A tyrosine stands at the start of a helix in the response regulatory protein Rrp-1, from an unclassified Marinomonas. Together with a nearby phenylalanine and several acidic side chains, it marks the site addressed here by a 65-residue minibinder of three helices.

The target sequence, possibly one domain of the protein: MKNNQKVLIIDDDKNSLQILGNFLRDEFEISCAQTGIQGIRKAELYQPDLILLDLLMPYMSGLDTLSQLKKISATKHIPILILYSDTYRKEAYLAIEKGAYDCIRKPFDYLVIETRVKNALNPPAKFNIEESKITIP

The starting binder: SISEILANMTEEERREMIRKLKRILRGQIELLMQQIKEGSPPEDIEETIIIIIDLIRQLIAVLSQ

This is the structural model for those sequences.
């Protein structure tokens, strides 16, 4: 009924898509892409409110996909949450430098996913950041 | 952190989260059952089991508030 916000999940792993879909489908409209190229095309066509983007994908990496999404006028404003395994922590750090909103370590923890997705869709007021002791990881 | 998320919940938010976690846990169990029936790769089955265990831990954490 109430939440029509759109989330695009870009991940070549069908199991990850199923897990994340189960986590999110009750609250959000979910679209899936299994490649970076497909993900970019879907982002342009369907204009999601949020993108979950896996770093490790064949052919076009998550970092390359992120870079392209941030260059395209129609998609550069869409917040992007990076999904990464611990072995790719350096690449997750690079993704933040390249404009990702946040990153989420696998395996997925629903409470973390739900909180990060909602924060990205409704970011905290930026004028309170300097008074807050909360650090963004 | 999960501790920080839990500490900031109102009573109503906590009750809603319990309901959501139960629903999501049920969905993950159904996924596991489907994977076993279809003969999914062992690594996919193992990942789904890990997620189920983590969901149970999270549900226990919320219930312990």
């Amino acid at each position: 009924m109430k939440n029509n916000q759109k989330v695009l999940i870009i991940d070549d792993d069908k199991n990850s898509l199923q897990i994340l879909g189960n986590f999110l489908r009750d609250e959000f409209e979910i679209s899936c892409a299994q490649t970076g190229i497909q993900g970019i095309r879907k982002a342009e066509l369907y204009q999601p409110d949020l993108i979950l983007l896996d770093l490790l994908m064949p052919y076009m990496s998550g970092l390359d996909t992120l870079s392209q999404l941030k260059k395209i006028s129609a998609t550069k404003h869409i917040p992007i949450l990076i999904l990464y395994s611990d072995t790719y922590r350096k690449e997750a750090y690079l993704a933040i430098e390249k404009g990702a909103y946040d990153c989420i370590r696998k395996p997925f923890d629903y409470l973390v996913i739900e909180t990060r997705v909602k924060n990205a869709l409704n970011p905290p007021a930026k004028f309170n950041i300097e008074e807050s002791k909360i650090t963004i990881p | 952190s999960i501790s920080e998320i839990l500490a900031n919940m109102t009573e109503e938010e906590r009750r809603e989260m319990i309901r959501k976690l139960k629903r999501i846990l049920r969905g993950q169990i159904e996924l596991l059952m489907q994977q076993i029936k279809e003969g999914s790769p062992p690594e996919d089955i193992e990942e789904t089991i890990i997620i189920i265990i983590d969901l149970i831990r999270q549900l226990i954490a919320v219930l312990s508030q």

All structures and all changes in binding came from calculation, with nothing measured. In the starting model, the binder's second and third helices lay against the target's Phe23 and Tyr110, while its first helix reached Asp109, Leu111 and Thr115. Each mutant was made from, and compared with, the baseline, meaning the best design up to that point.

## Mutant 1: positions 5, 21 and 23

Ile5Phe, Leu21Tyr and Arg23Ala together were predicted to bind worse. In the binder's first helix, Ile5 had rested on the target's Leu111 and Thr115. In the second, Leu21 had touched Tyr110 and Arg23 had formed a salt bridge with Asp26. The mutant had no reliable placement, so the cost of larger rings could not be separated from that of the missing charge.

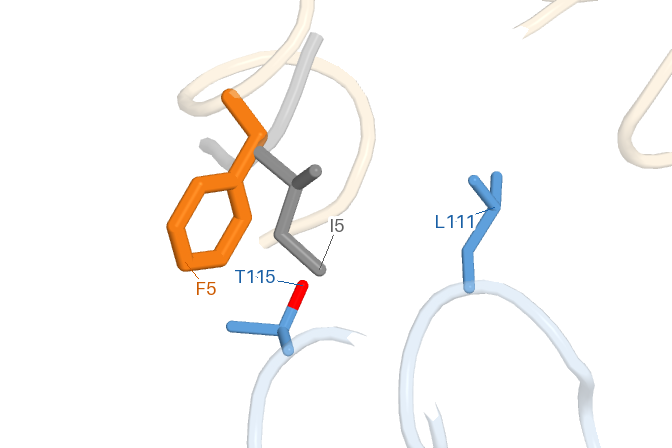
Ile5Phe laid onto the earlier pose near Leu111 and Thr115, with the old side chain gray, the new one orange and target residues blue. These views use one predicted model apiece and draw its polar contacts as dashes; a bond that most other predictions lack is treated as absent in the text.

## Mutant 2: positions 2, 24 and 31

Ile2Val, Ile24Tyr and Leu31Val came out behind in the prediction. The binder's Ile2 had met the target's Asp109, and Leu31 had met Gln18. Ile24, midway along the second helix, had packed against Phe23 and Tyr110 and made a backbone hydrogen bond to Asn22. Tyrosine may have been too bulky there, but the mutant could not be placed with confidence and no change was isolated.

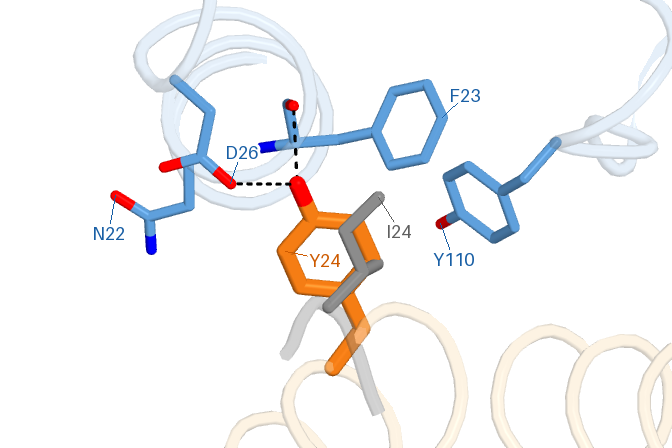
Ile24Tyr with the target's Asn22, Phe23, Asp26 and Tyr110.

## Mutant 3: position 44

Asp44Gln, in the third helix, left predicted binding about the same. The neutral amide removed a negative charge near the target's Asp13 and still touched Asn15, but a backbone hydrogen bond to Asn15 disappeared. These effects may have cancelled, and the baseline stayed.

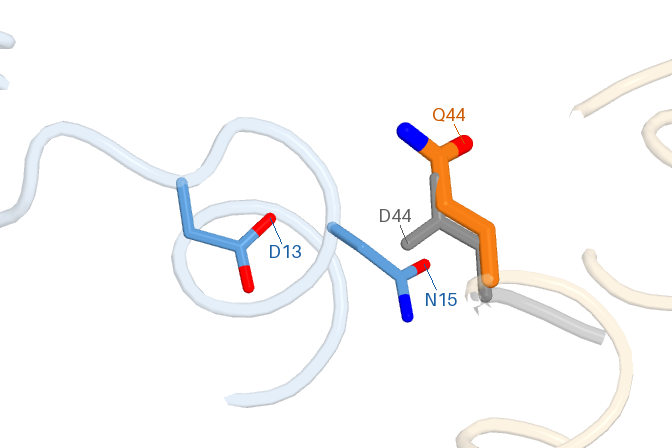
Asp44Gln beside the target's Asp13 and Asn15.

## Mutant 4: position 19

Arg19Lys was favored by the calculation and entered the baseline. Neither positive side chain at this second-helix position held a steady contact with the target, so the contacts did not explain the gain.

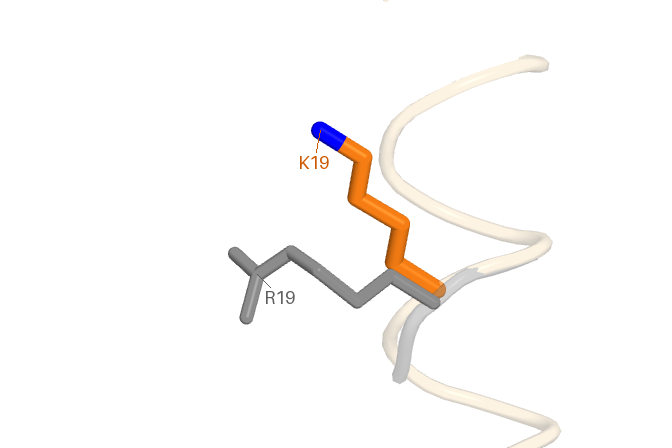
Arg19Lys, with no target residue close enough to draw.

## Mutant 5: position 20

Lys20Glu was predicted to bind far worse. From the binder's second helix, Lys20 had formed salt bridges with the target's Glu27 and Glu114, despite the nearby positive Lys118. Reversing the charge probably turned that attraction into repulsion, and no dependable pose remained.

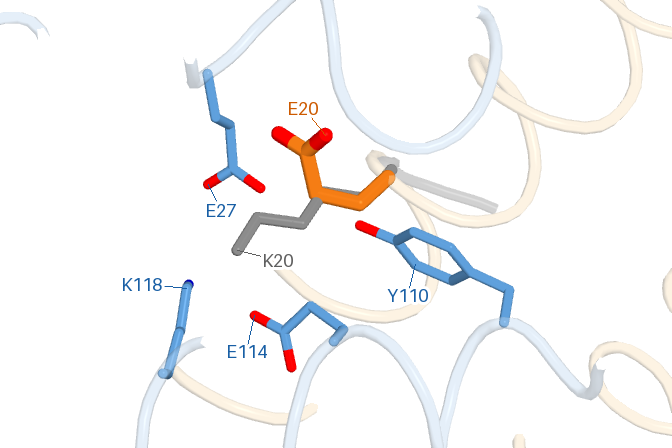
Lys20Glu laid onto the earlier pose among the target's Glu27, Tyr110, Glu114 and Lys118.

## Mutant 6: position 15

Arg15Lys made little difference to the prediction and was not kept. This change early in the second helix preserved the charge, and neither residue engaged the target steadily.

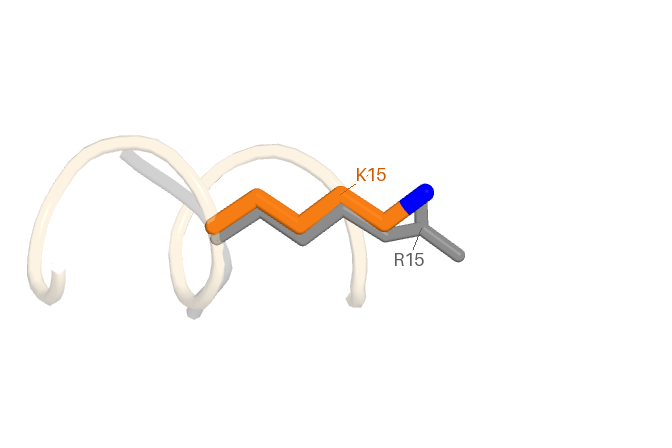
Arg15Lys, with no target residue near enough to show.

## Mutant 7: position 28

Gln28Ser was expected to hurt binding greatly. The binder's Gln28, in the second helix, had lain against the target's Phe23. Serine is polar too, but much shorter, and may have left that surface uncovered. It is also less suited to a helix. The mutant's placement was too uncertain to distinguish these explanations.

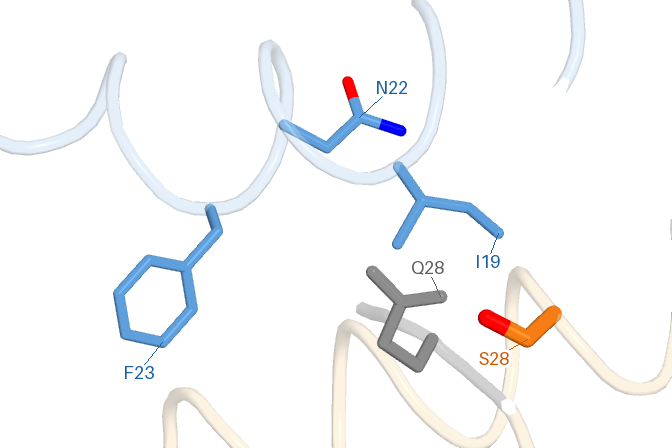
Gln28Ser facing the target's Ile19, Asn22 and Phe23.

## Mutant 8: positions 24, 52 and 55

Ile24Val, Ile52Val and Leu55Ile came out ahead in the prediction and were carried forward. The binder shifted, with Val24 now against the target's Ile19, Asn22 and Phe23, giving up the Tyr110 contact and the hydrogen bond to Asn22. In the third helix, Ile55 packed against Tyr110, which Leu55 had only grazed, while position 52 stayed out of steady contact.

The binder's Leu6 and Met9 also reached Leu111, although Gln28 left Phe23, Ile5 left Thr115 and Glu16 approached the similarly charged Asp26. The reshaped hydrophobic face may have seated better, but no single change could take the credit.

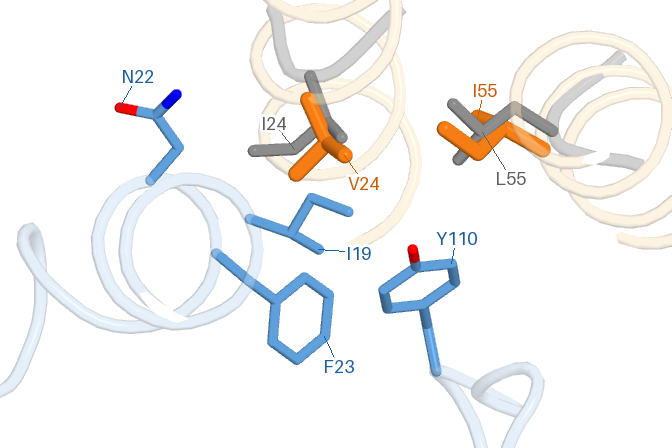
Ile24Val and Leu55Ile, with the old binder laid onto the new pose, near the target's Ile19, Asn22, Phe23 and Tyr110.

## Mutant 9: positions 21, 31 and 58

The calculation strongly disfavored the combination of Leu21Phe, Leu31Lys and Gln58His. The binder's Leu21 had rested on the target's Tyr110, and Leu31 had just brushed Asn15. Gln58, in the third helix, had hydrogen-bonded to the backbone of Phe108 and Tyr110. Histidine's shorter, stiffer side chain may not have reproduced that geometry, though without a trustworthy pose any of the changes could have contributed.

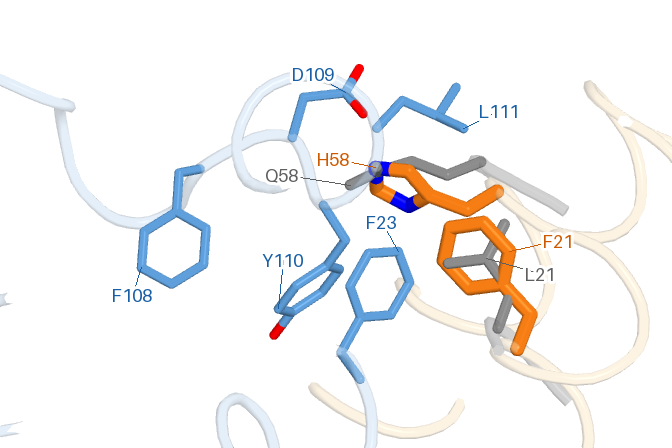
Gln58His and Leu21Phe with the target's Phe23, Phe108, Asp109, Tyr110 and Leu111.

## Mutant 10: position 33

Met33Glu was predicted to bind better and joined the baseline. It replaced a hydrophobic side chain in the second helix with a charged one. Neither had a lasting target contact, so the interface offered no explanation.

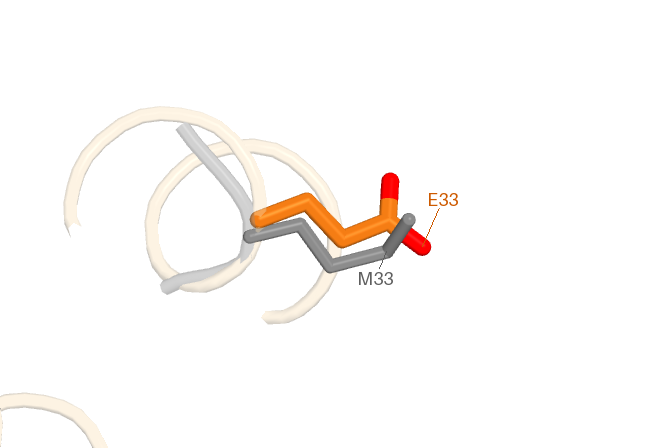
Met33Glu, with no target residue within drawing range.

## Mutant 11: positions 9, 19 and 31

Met9Arg, Lys19Ile and Leu31Ile fell far behind in the prediction. Met9, in the loop after the binder's first helix, had packed against the target's Leu111, and Lys19 by now formed a salt bridge with Asp26. Neither replacement kept a steady contact. Ile31 reached Gln18, but the pose moved and Leu6 also left Leu111. Putting a charge by a hydrophobic surface and removing one from beside an acid plausibly both contributed.

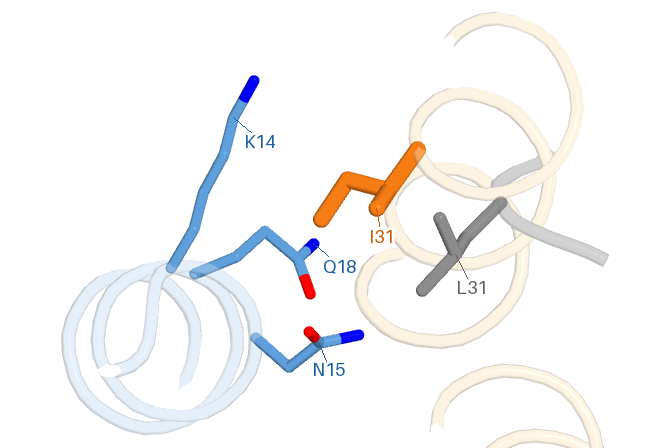
Leu31Ile near the target's Lys14, Asn15 and Gln18.

## Mutant 12: positions 19, 20 and 23

Lys19His, Lys20Leu and Arg23Ser were expected to hurt severely. The binder's Lys19 and Arg23 had paired with the target's Asp26, and Lys20 with Glu27 and Glu114. Arg23 had also hydrogen-bonded to the backbone of Asn22. The mutant had no credible pose, probably because this stretch of helix had lost the positive charge that matched the acidic patch.

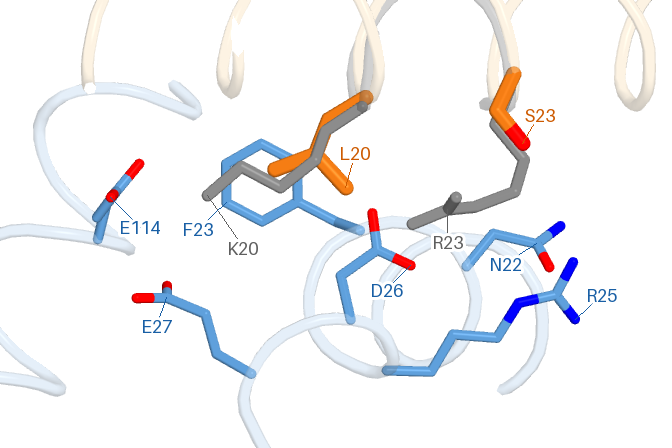
Lys20Leu and Arg23Ser laid onto the earlier pose by the target's Phe23, Asp26, Glu27 and Glu114.

## Mutant 13: position 20

Lys20Ala alone was predicted to bind much worse. Alanine touched the target's Tyr110 in a shifted pose, but lysine's salt bridges to Glu27 and Glu114 were gone, as was its packing against Phe23. The binder's Met17 also left Phe23, and Leu6 left Leu111. Since a neutral residue fared badly, as glutamate had, the position appeared to need lysine's positive charge and probably its reach.

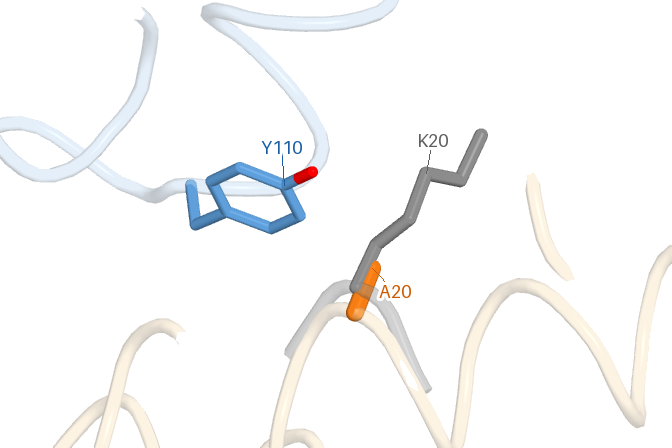
Lys20Ala near the target's Tyr110, with the old binder laid onto the new pose.

## Mutant 14: position 26

With Arg26Lys, predicted binding was essentially unchanged, and the baseline stood. Both residues were positive, and neither made a steady target contact from this spot on the second helix.

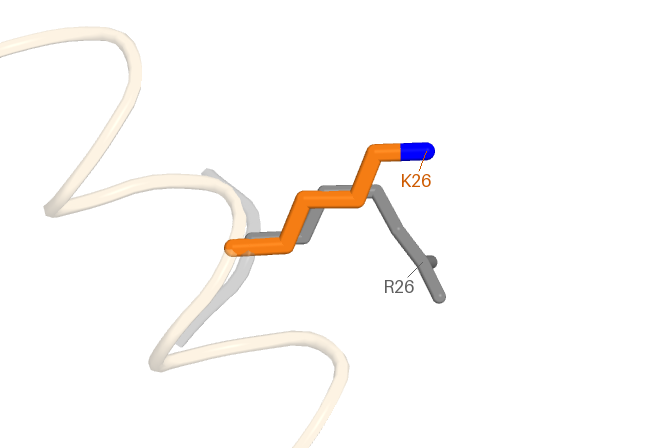
Arg26Lys, with no target residue close enough to appear.

## Mutant 15: positions 2, 60 and 63

Ile2Val, Ile60Thr and Leu63Ile were together expected to help, and became part of the baseline. The smaller Val2 kept its contact with the target's Asp109. Positions 60 and 63, late in the third helix, had no steady contact before or after. Elsewhere, the binder's Arg57 gained a salt bridge to Asp109, Ile5 reached Val112 and Leu21 reached Phe23, while other contacts lapsed, including Ile51 with Ile19. The benefit may have been indirect and could not be assigned to one change.

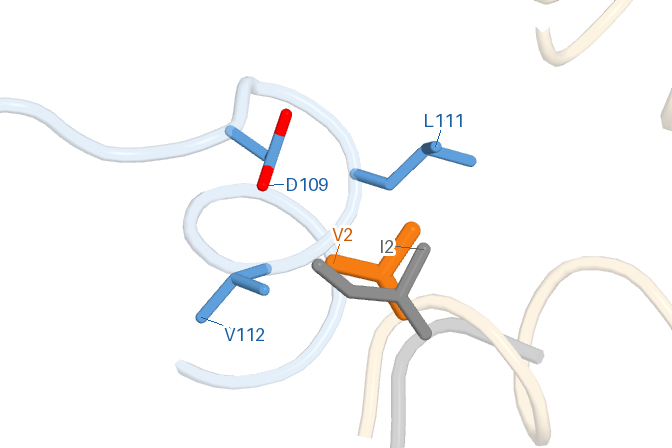
Ile2Val beside the target's Asp109, Leu111 and Val112.

## Mutant 16: position 2

Val2Leu was disfavored by the calculation. The longer side chain near the binder's amino terminus still touched the target's Asp109 and additionally reached Leu111. The added contact brought no predicted benefit, and the contacts did not account for the loss.

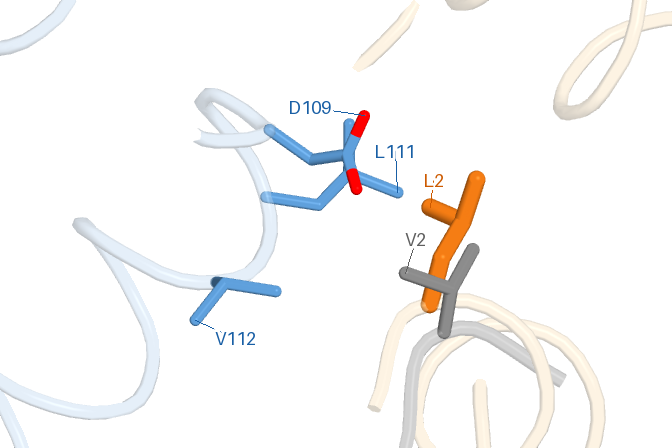
Val2Leu with the target's Asp109, Leu111 and Val112.

## Mutant 17: position 58

Gln58Leu was predicted to bind worse. Leucine packed against the target's Leu111, but had no amide to maintain the hydrogen bonds to the backbone of Phe108 and Tyr110. The binder shifted, and its Val2 and Ile5 lost their contacts with Asp109, Leu111 and Val112. Glutamine had probably helped fix the binder's position, which hydrophobic packing alone did less well.

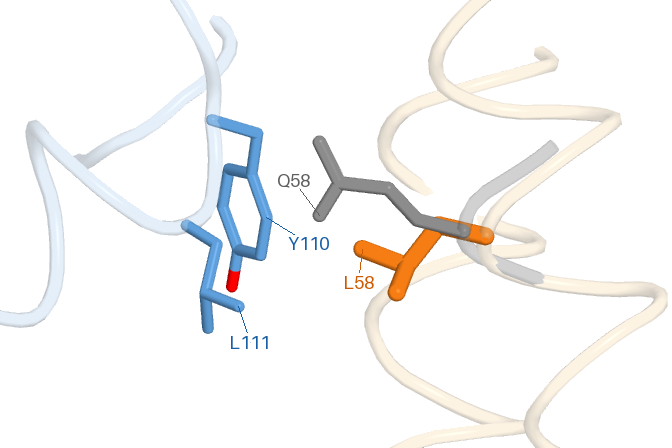
Gln58Leu near the target's Tyr110 and Leu111, with the old binder laid onto the new pose.

## Mutant 18: position 47

Glu47Lys came out ahead in the prediction and was adopted. The third-helix glutamate had sat near the target's Asp13. Lysine made no steady contact, so relief of repulsion was a likelier explanation than a new ion pair, although removing the charge at position 44 had brought no gain. The binder's Met17, Arg23 and Ile55 also regained contacts with Glu114, Asn22 and Tyr110 respectively, while Val2 and Arg57 let go of Asp109 and Leu21 left Phe23.

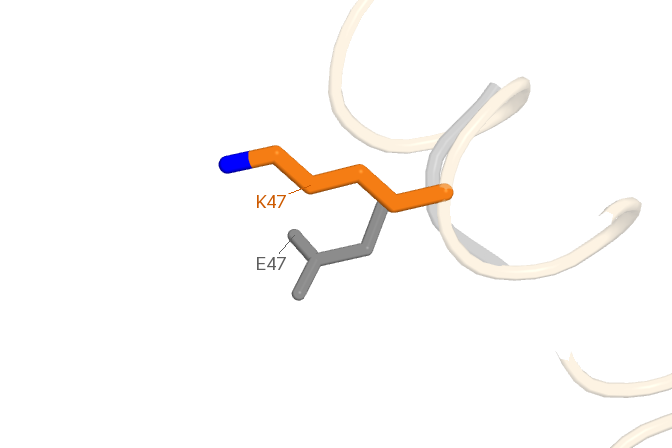
Glu47Lys, with no target residue near enough to draw.

## Mutant 19: position 21

Leu21Phe, this time alone, was expected to hurt. The ring kept leucine's contact with the target's Tyr110 and extended to Phe23 and Leu111. However, the binder's Met9 left Leu111, Met17 left Glu114 and Lys19 lost its salt bridge to Asp26. The extra bulk may have disturbed its neighbors' fit, and leucine was retained.

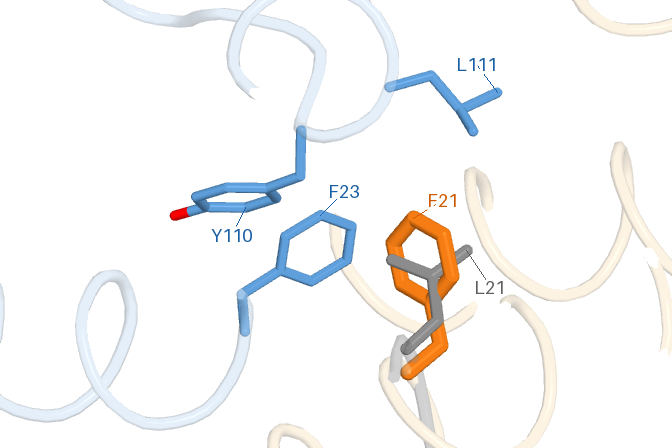
Leu21Phe among the target's Phe23, Tyr110 and Leu111.

## The resulting design and the target's preferences

The best design was the baseline established by Glu47Lys: SVSEILANMTEEERREMIKKLKRVLRGQIELLEQQIKEGSPPEDIEKTIIIVIDIIRQLTAVISQ

It carried Ile2Val, Arg19Lys, Ile24Val, Met33Glu, Glu47Lys, Ile52Val, Leu55Ile, Ile60Thr and Leu63Ile. It was predicted to bind far better than the starting design, with a confidently modelled interface.

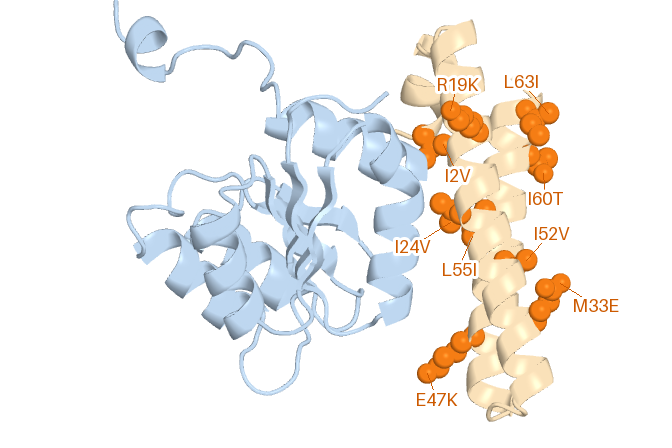
The whole final complex, with the target pale blue, the binder pale orange and side chains that differ from the start shown as orange spheres.

The predictions favored aliphatic side chains of moderate size over the target's Phe23 and Tyr110, supplied by the binder's Met17, Leu21, Val24 and Ile55, with Ile5, Leu6 and Met9 covering Leu111. Beside this hydrophobic center they favored positive charge, most clearly Lys20 facing Glu27 and Glu114. Lys19 and Arg23 complemented Asp26, although their losses were tested only in combination. Glutamine was preferred at position 58, where it bonded to the backbone of Phe108 and Tyr110, and at position 28, where it finally bonded to Asn15 and packed against Ile19.

The calculations argued against removing or reversing the charge at position 20, shortening Gln28, making position 58 hydrophobic, or keeping an acid at position 47 near the target's Asp13. They also disfavored larger side chains at positions 2 and 21, even though these touched more of the target.